Scientist: The target is a STAS/SEC14 domain-containing protein from Hymenobacter, possibly just one domain of it.

Target sequence: MLDNPALLILGSTPALSVYYDAENQWLYADWQGAYKAGTAHRSAQLLVQCLQSYPCQKLLNSTLQVTSSWNGKEKWAGETLFPLLASFGIRYIACVYSKQWPARHSLDVAMEYTTQPFIVSFDDLATAYSWLQQTG

Starting 73-residue minibinder: SEEEDEKLIAQAIELIKQIKETIEKASKSKGNPEEAEKYRKKLISLFSDLGKVLDKLEERGVDESPALDDLLD

Structure prediction before any mutation:
């Protein structure tokens, strides 16, 4: 998690904490833990609610703290979750890889299914953050 | 009752299907702002309805996760 006092916590699920970065005017999604069945839809709902309250075009999407594979939900992420976010105005996503191989592999697989929005993946949060600041 | 729980699960499944369909339609709106806004409003409503159904299942102690998770594949 970024240690930034300008971050406003908007909400959480067991798998996800969402913050608004007021300085950069974007959402920061911090995914964590092992995959837990039943949390995907609640996490998607949370993101939609946050975009209704804080419209923005950029998402910093970190899976750095994810500890397991996504248990087959890579296709759903690529074909449903990311296009959902695009339909609510997200144009750019910076994704951060987990350090755990199964979770890293899941992100690669999800990217194979994804056609929108524009997404770039990074090995560390600081590089993703800097790229997202300069994009658009 | 078990019958009420089964109805709630079926409602959640149907809402999830409608969300997927609506996202696909939104993706195909080809720069039509009025059509895109129509689908965005529909998605907001569907997620609100889904949240209410999931809240009821949680209050009843129903573990809907395996059945609903299977729809994500």
């Amino acid at each position: 998690m970024l240690d930034n006092p300008a971050l406003l916590i908007l909400g959480s699920t067991p798998a996800l904490s969402v913050y608004y970065d007021a300085e950069n005017q974007w959402l920061y999604a911090d995914w964590q833990g092992a995959y837990k069945a039943g949390t995907a839809h609640r996490s998607a709902q949370l993101l939609v609610q946050c975009l209704q309250s804080y419209p923005c075009q950029k998402l910093l999407n970190s899976t750095l703290q994810v500890t397991s594979s996504w248990n087959g939900k890579e296709k759903w992420a690529g074909e449903t979750l990311f296009p959902l976010l695009a339909s609510f105005g997200i144009r750019y996503i910076a994704c951060v890889y987990s350090k755990q191989w199964p979770a890293r592999h899941s992100l690669d697989v999800a990217m194979e299914y994804t056609t929108q929005p524009f997404i770039v993946s990074f090995d560390d949060l600081a590089t993703a953050y800097s790229w997202l600041q300069q994009t658009g | 009752s078990e019958e009420e729980d089964e109805k709630l699960i079926a409602q959640a499944i149907e809402l999830i299907k409608q969300i997927k369909e609506t996202i696909e339609k939104a993706s195909k709106s080809k720069g039509n702002p009025e059509e895109a806004e129509k689908y965005r409003k529909k998605l907001i409503s569907l997620f609100s309805d889904l949240g209410k159904v999931l809240d009821k299942l949680e209050e009843r102690g129903v573990d809907e996760s395996p059945a609903l998770d299977d729809l994500l594949d």

Where does the binder sit?

Colleague: Across a mostly helical face, with a hydrophobic patch at target P83, L84 and F88 and polar residues including H41, R42 and K73. All structures and outcomes here are computed, and no affinity is measured.

Scientist: Start with K20G, L72D and D73E. Binder K20 grazes target T80, L72 rests on target H41 and K73, and D73 pairs with that lysine. Is this mutant predicted to hold on differently?

Colleague: Not really, so the start remains the working design. G20 has no steady contact, D72 forms a salt bridge with target K73, and E73 pairs with target K75. The new pairing may offset lost packing.

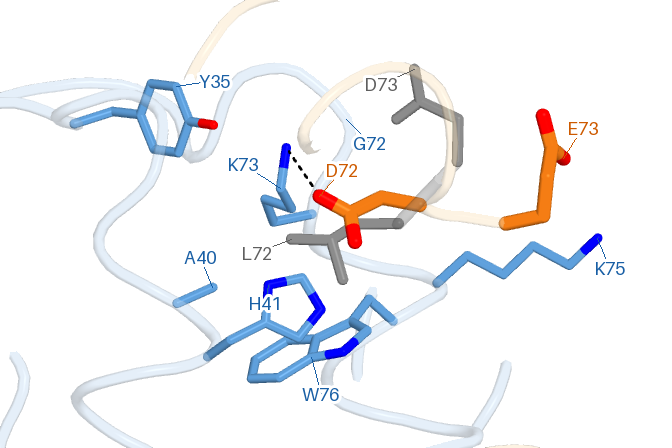
L72D and D73E near target H41, K73 and K75, with old side chains gray, new ones orange and target residues blue. Here and below, any dashes link polar atoms that lie close in one sampled model; only those that persist from model to model count as bonds in the text.

Scientist: Next, S48N and D69E. S48 brushes target Q45, while D69 contacts target Y35, A37 and K73. The predicted effect?

Colleague: Positive, and this becomes the working design. N48 hydrogen-bonds to target Q45. E69 bonds to the target's A37 backbone and keeps the K73 salt bridge, while binder E64 gains one with target K36. Longer reach may help, though neither edit is isolated.

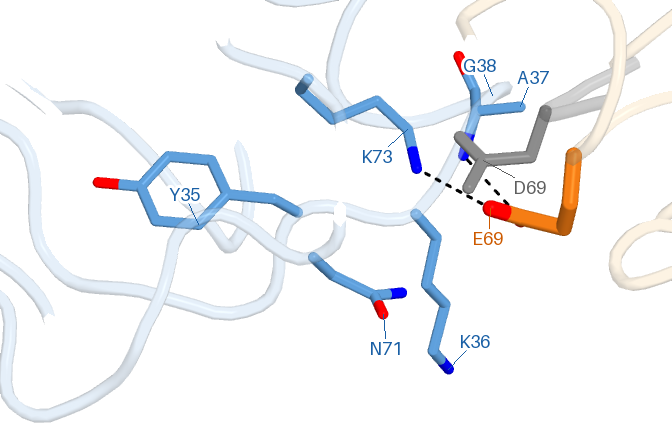
D69E beside target Y35, A37 and K73.

Scientist: I23 lies against target T80, P83 and L84, and E64 pairs with target K36. After I23L and E64L, how well should it bind?

Colleague: Probably less well. L23 keeps the same partners, but L64 only skims target A37 and G38, and binder S27 loses its hydrogen bond to target Q116. Giving up the charge pair may contribute.

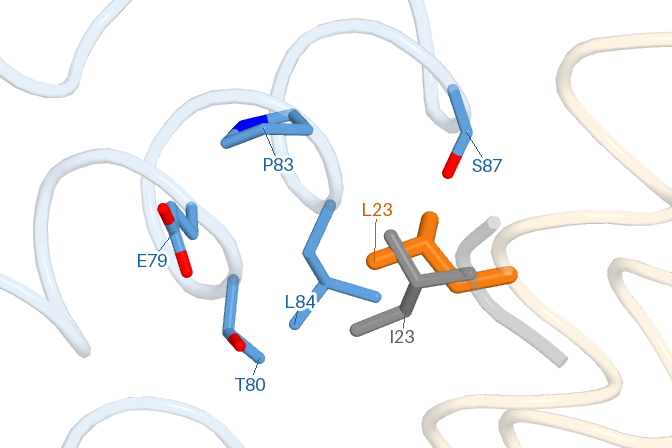
I23L beside target T80, P83 and L84.

Scientist: E64F and L72Q replace that same glutamate and the leucine against target A37, H41, K73 and W76. Does the predicted hold change?

Colleague: Yes, it weakens sharply, and no reliable pose emerges. Losing the salt bridge or putting a polar amide against the target's tryptophan could be responsible.

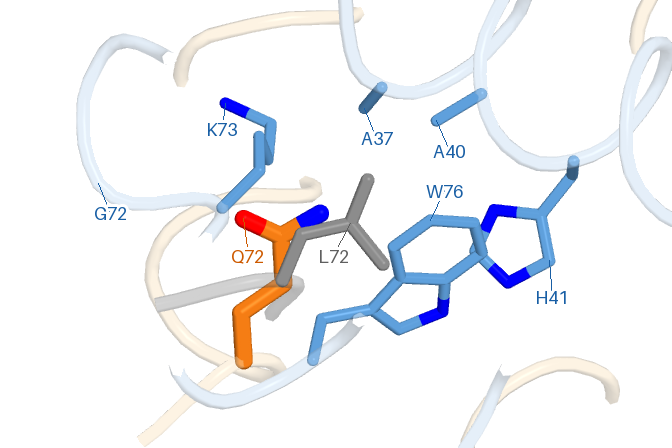
L72Q, laid onto the earlier design's pose, near target A37, H41, K73 and W76.

Scientist: Now L72Q with A26S and L43Q. A26 grazes target S87, and L43 sits on target L84 and F88. What's the computed effect?

Colleague: Strongly negative, again without a dependable pose. Both leucines become polar, plausibly weakening hydrophobic packing, but the edits' contributions can't be separated.

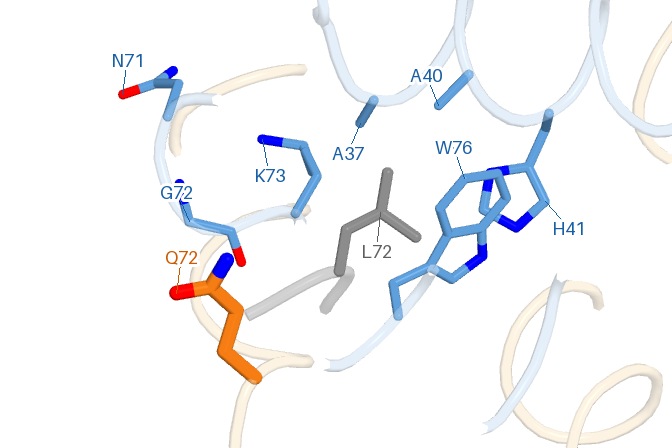
L72Q, overlaid on the earlier pose, with target A37, H41, K73 and W76.

Scientist: R40 hydrogen-bonds to the backbone of target S87 and leans on target F88. How well is R40V expected to bind?

Colleague: Probably far less well. Valine still touches target F88 but has no side-chain hydrogen-bond donor, and binder N48 and E64 lose interactions too. Arginine's long reach to the backbone seems to anchor this edge.

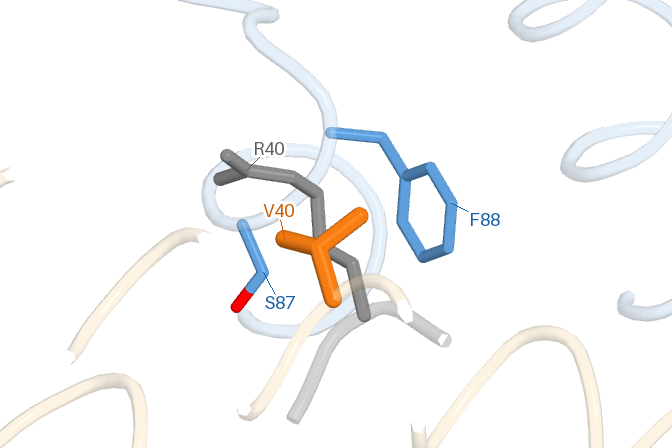
R40V beside target S87 and F88.

Scientist: I44 nestles against target Q52 and F88. With I44F, is the modelled grip any different?

Colleague: Yes, much weaker. The ring adds contacts with target V48 and Q49, yet binder E64 and E69 lose interactions elsewhere. Its bulk may disturb how the whole binder sits.

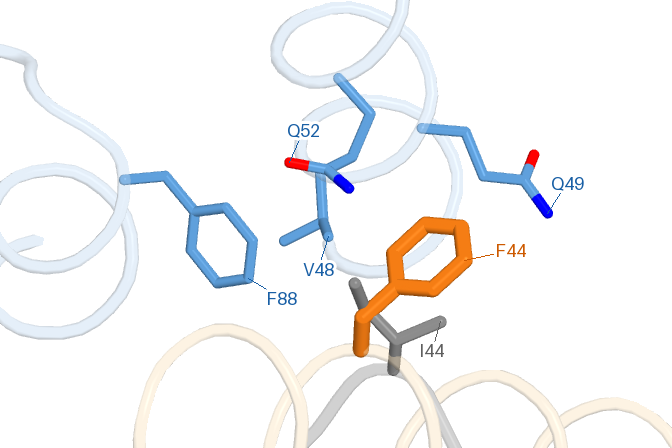
I44F among target V48, Q49, Q52 and F88.

Scientist: K30, in a binder loop, hydrogen-bonds to target Q116. What's the predicted effect of K30P?

Colleague: Neutral, so it isn't kept. Proline makes no lasting contact, which suggests that hydrogen bond is dispensable.

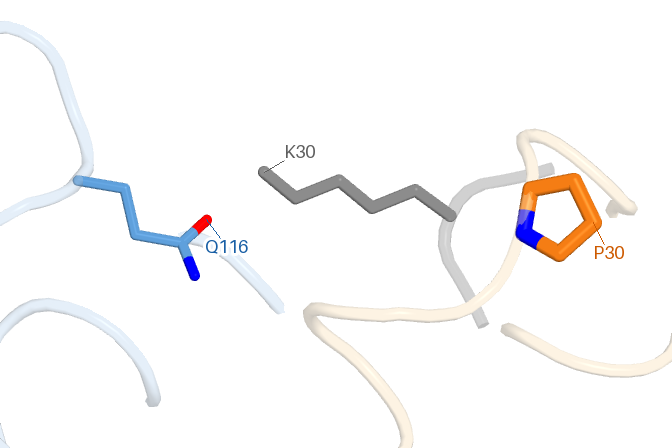
K30P near target Q116.

Scientist: Back to the isoleucine against target Q52 and F88. After I44H, how well should it bind?

Colleague: Probably far less well, with no trustworthy pose. Histidine is polar, and like phenylalanine it puts a rigid ring where a compact side chain seems to fit.

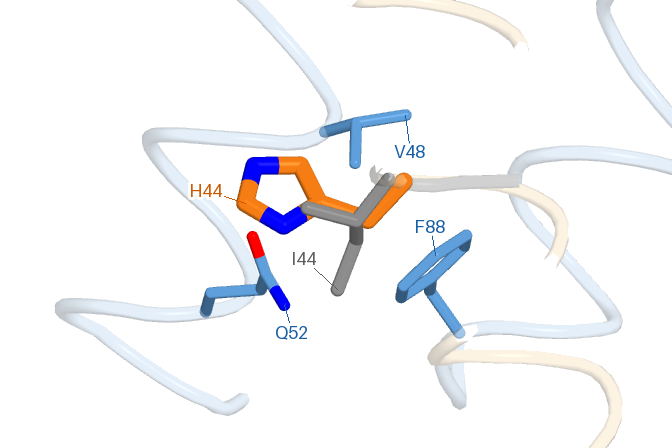
I44H near target V48, Q52 and F88.

Scientist: E58 and E64 form salt bridges with target R42 and K36, respectively. Do E58Q and E64R alter the predicted hold?

Colleague: Yes, it loosens. Q58 still hydrogen-bonds to target R42, but R64 merely brushes target G38. Neutralizing one acid and reversing another probably suits this positively charged region poorly.

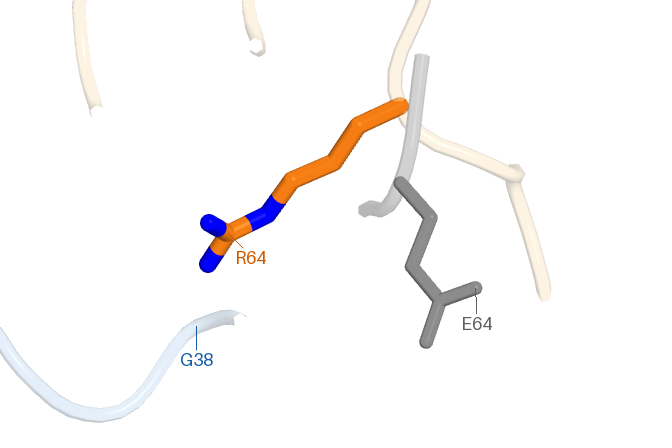
E64R near target G38, with the old binder laid onto the new pose.

Scientist: N48 hydrogen-bonds to target Q45. What does N48Q do to computed binding?

Colleague: Very little, and asparagine stays. The longer amide only grazes target Q45, so that bond appears to matter little by itself.

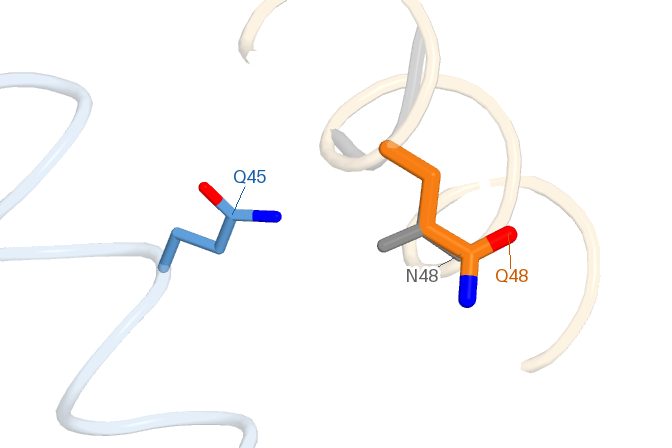
N48Q beside target Q45.

Scientist: I44S and E64W change the residues touching target Q52 and F88 and pairing with target K36. How well is this mutant expected to bind?

Colleague: Probably less well. S44 hydrogen-bonds to target Q52 and still touches F88, while W64 lies on target K73. The pose shifts, and the bonds to target Q116 disappear. Reduced packing or the missing salt bridge could explain it.

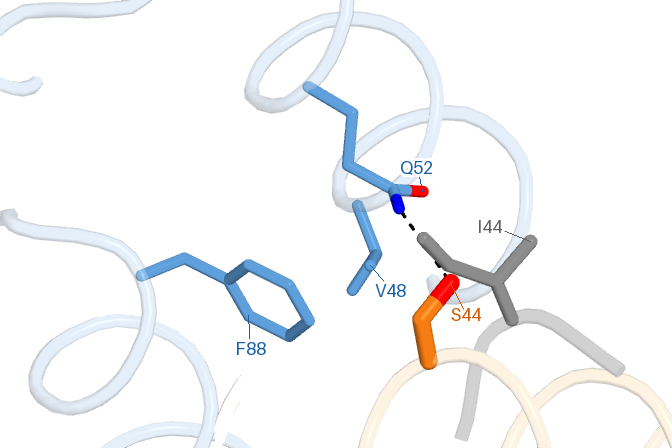
I44S near target V48, Q52 and F88.

Scientist: I23V shortens the side chain on target T80, P83 and L84. Does the predicted hold change?

Colleague: Yes, it improves, giving a new working design. Valine keeps all three partners, and binder F47 gains contact with target H41, though binder L54 loses a backbone bond to target R42. The smaller residue may let the helices settle better, but the contacts don't establish that.

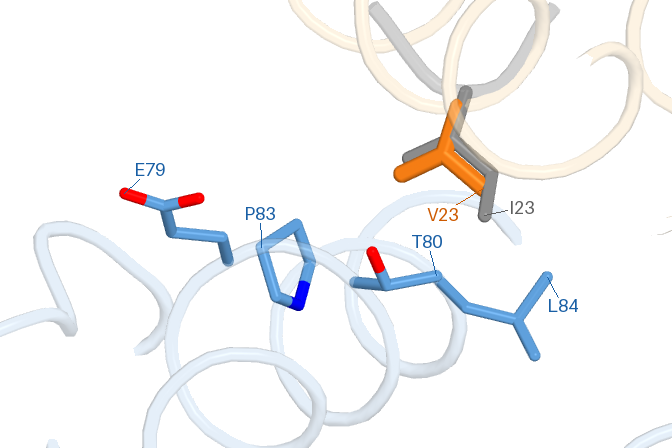
V23 replacing I23 beside target T80, P83 and L84.

Scientist: Consider L43I, I44V and E69D. L43 touches target L84 and F88, I44 touches target Q52 and F88, and E69 contacts target K36, A37 and K73. The predicted effect?

Colleague: Neutral, so the working design stands. I43 keeps its partners, V44 retains only target F88, and D69 only target A37. Preserving aliphatic packing on the hydrophobic patch may be enough here.

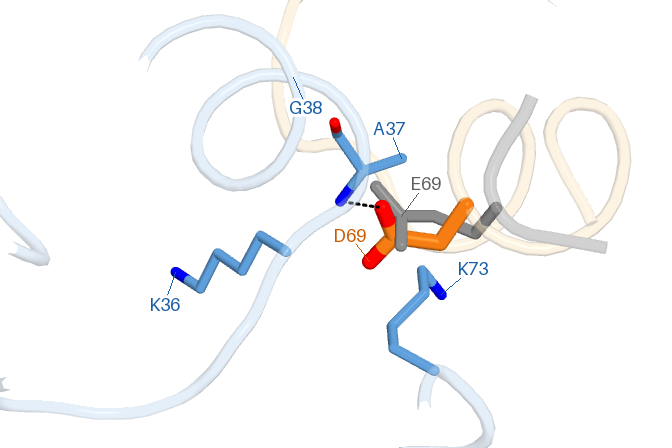
E69D near target K36, A37 and K73.

Scientist: F47 sits against target H41, A44, Q45 and L84, and L72 against target A37, H41, K73 and W76. After F47W and L72M, how well should it bind?

Colleague: Probably far less well, and the pose becomes uncertain. Tryptophan may be too large for this central spot, although methionine could share the blame.

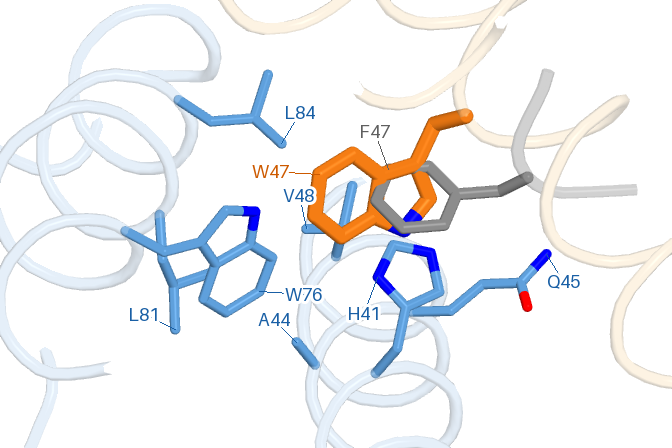
F47W among target H41, A44, Q45 and L84.

Scientist: Take L54F, L68I and E69G. L54 touches target G38 and R42, L68 grazes target A37, and E69 bonds to target A37 and K73. Is the modelled hold different?

Colleague: Yes, it's weaker. F54 keeps only target G38, I68 rests on target A37, and G69 has no stable contact. Glycine removes the side chain and may also loosen its helix, though three edits obscure the cause.

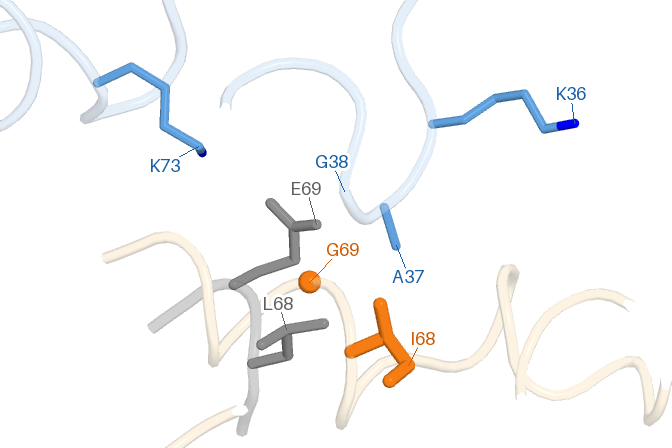
E69G and L68I near target K36, A37 and K73.

Scientist: What about A26I, F47L and L68F? A26 brushes target S87, F47 lies on target H41, A44, Q45 and L84, and L68 skims target A37. The computed effect?

Colleague: Positive, and all three edits are kept. I26 packs against target S87, while F68 remains peripheral. L47 touches target H41, V48 and L84, with backbone hydrogen bonds to H41 and Q45. Binder G51 and L54 also engage target H41, and binder K20 reaches target E79, although N48 loses its bond to target Q45. A smaller central residue may allow a closer approach, but no edit earns individual credit.

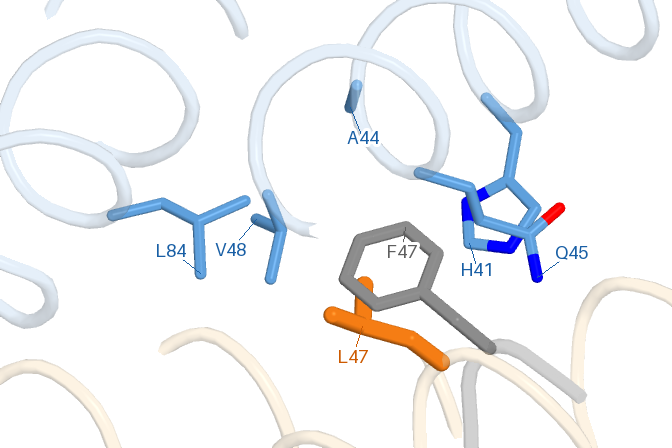
F47L among target H41, Q45, V48 and L84.

Scientist: Which design comes out best overall?

Colleague: That last mutant, carrying I23V, A26I, F47L, S48N, L68F and D69E. It has a confidently modelled interface and is predicted to bind far better than the start.

Final sequence: SEEEDEKLIAQAIELIKQIKETVEKISKSKGNPEEAEKYRKKLISLLNDLGKVLDKLEERGVDESPAFEDLLD

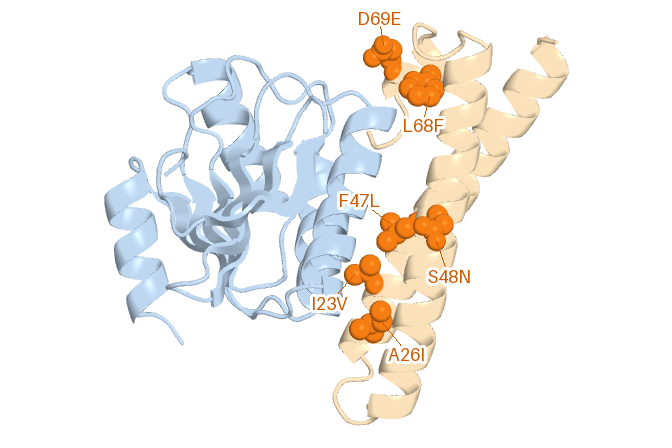
The final complex, with the target pale blue, the binder pale orange and side chains that differ from the start as orange spheres.

Scientist: So what does this target want from a binder?

Colleague: The predictions favor modestly sized aliphatic side chains at binder positions 23, 43, 44 and 47, covering target P83, L84, F88 and V48. Valine at 23 has direct support, while leucine at 47 and isoleucine at 26 are supported only in combination. Binder L50 and L54 cover target H41, and L72 meets target W76.

Around that core, they favor binder R40 reaching the target's S87 backbone, and acids at binder 55, 58 and 73 facing target R42 and K73. Binder 30 and 48 look tolerant. They disfavor rings at binder 44 and valine at 40. With less certainty, since these edits come in groups, avoid tryptophan at 47, glutamine at 43 or 72, glycine at 69, and replacing E64, even though it has no steady contact in the final model.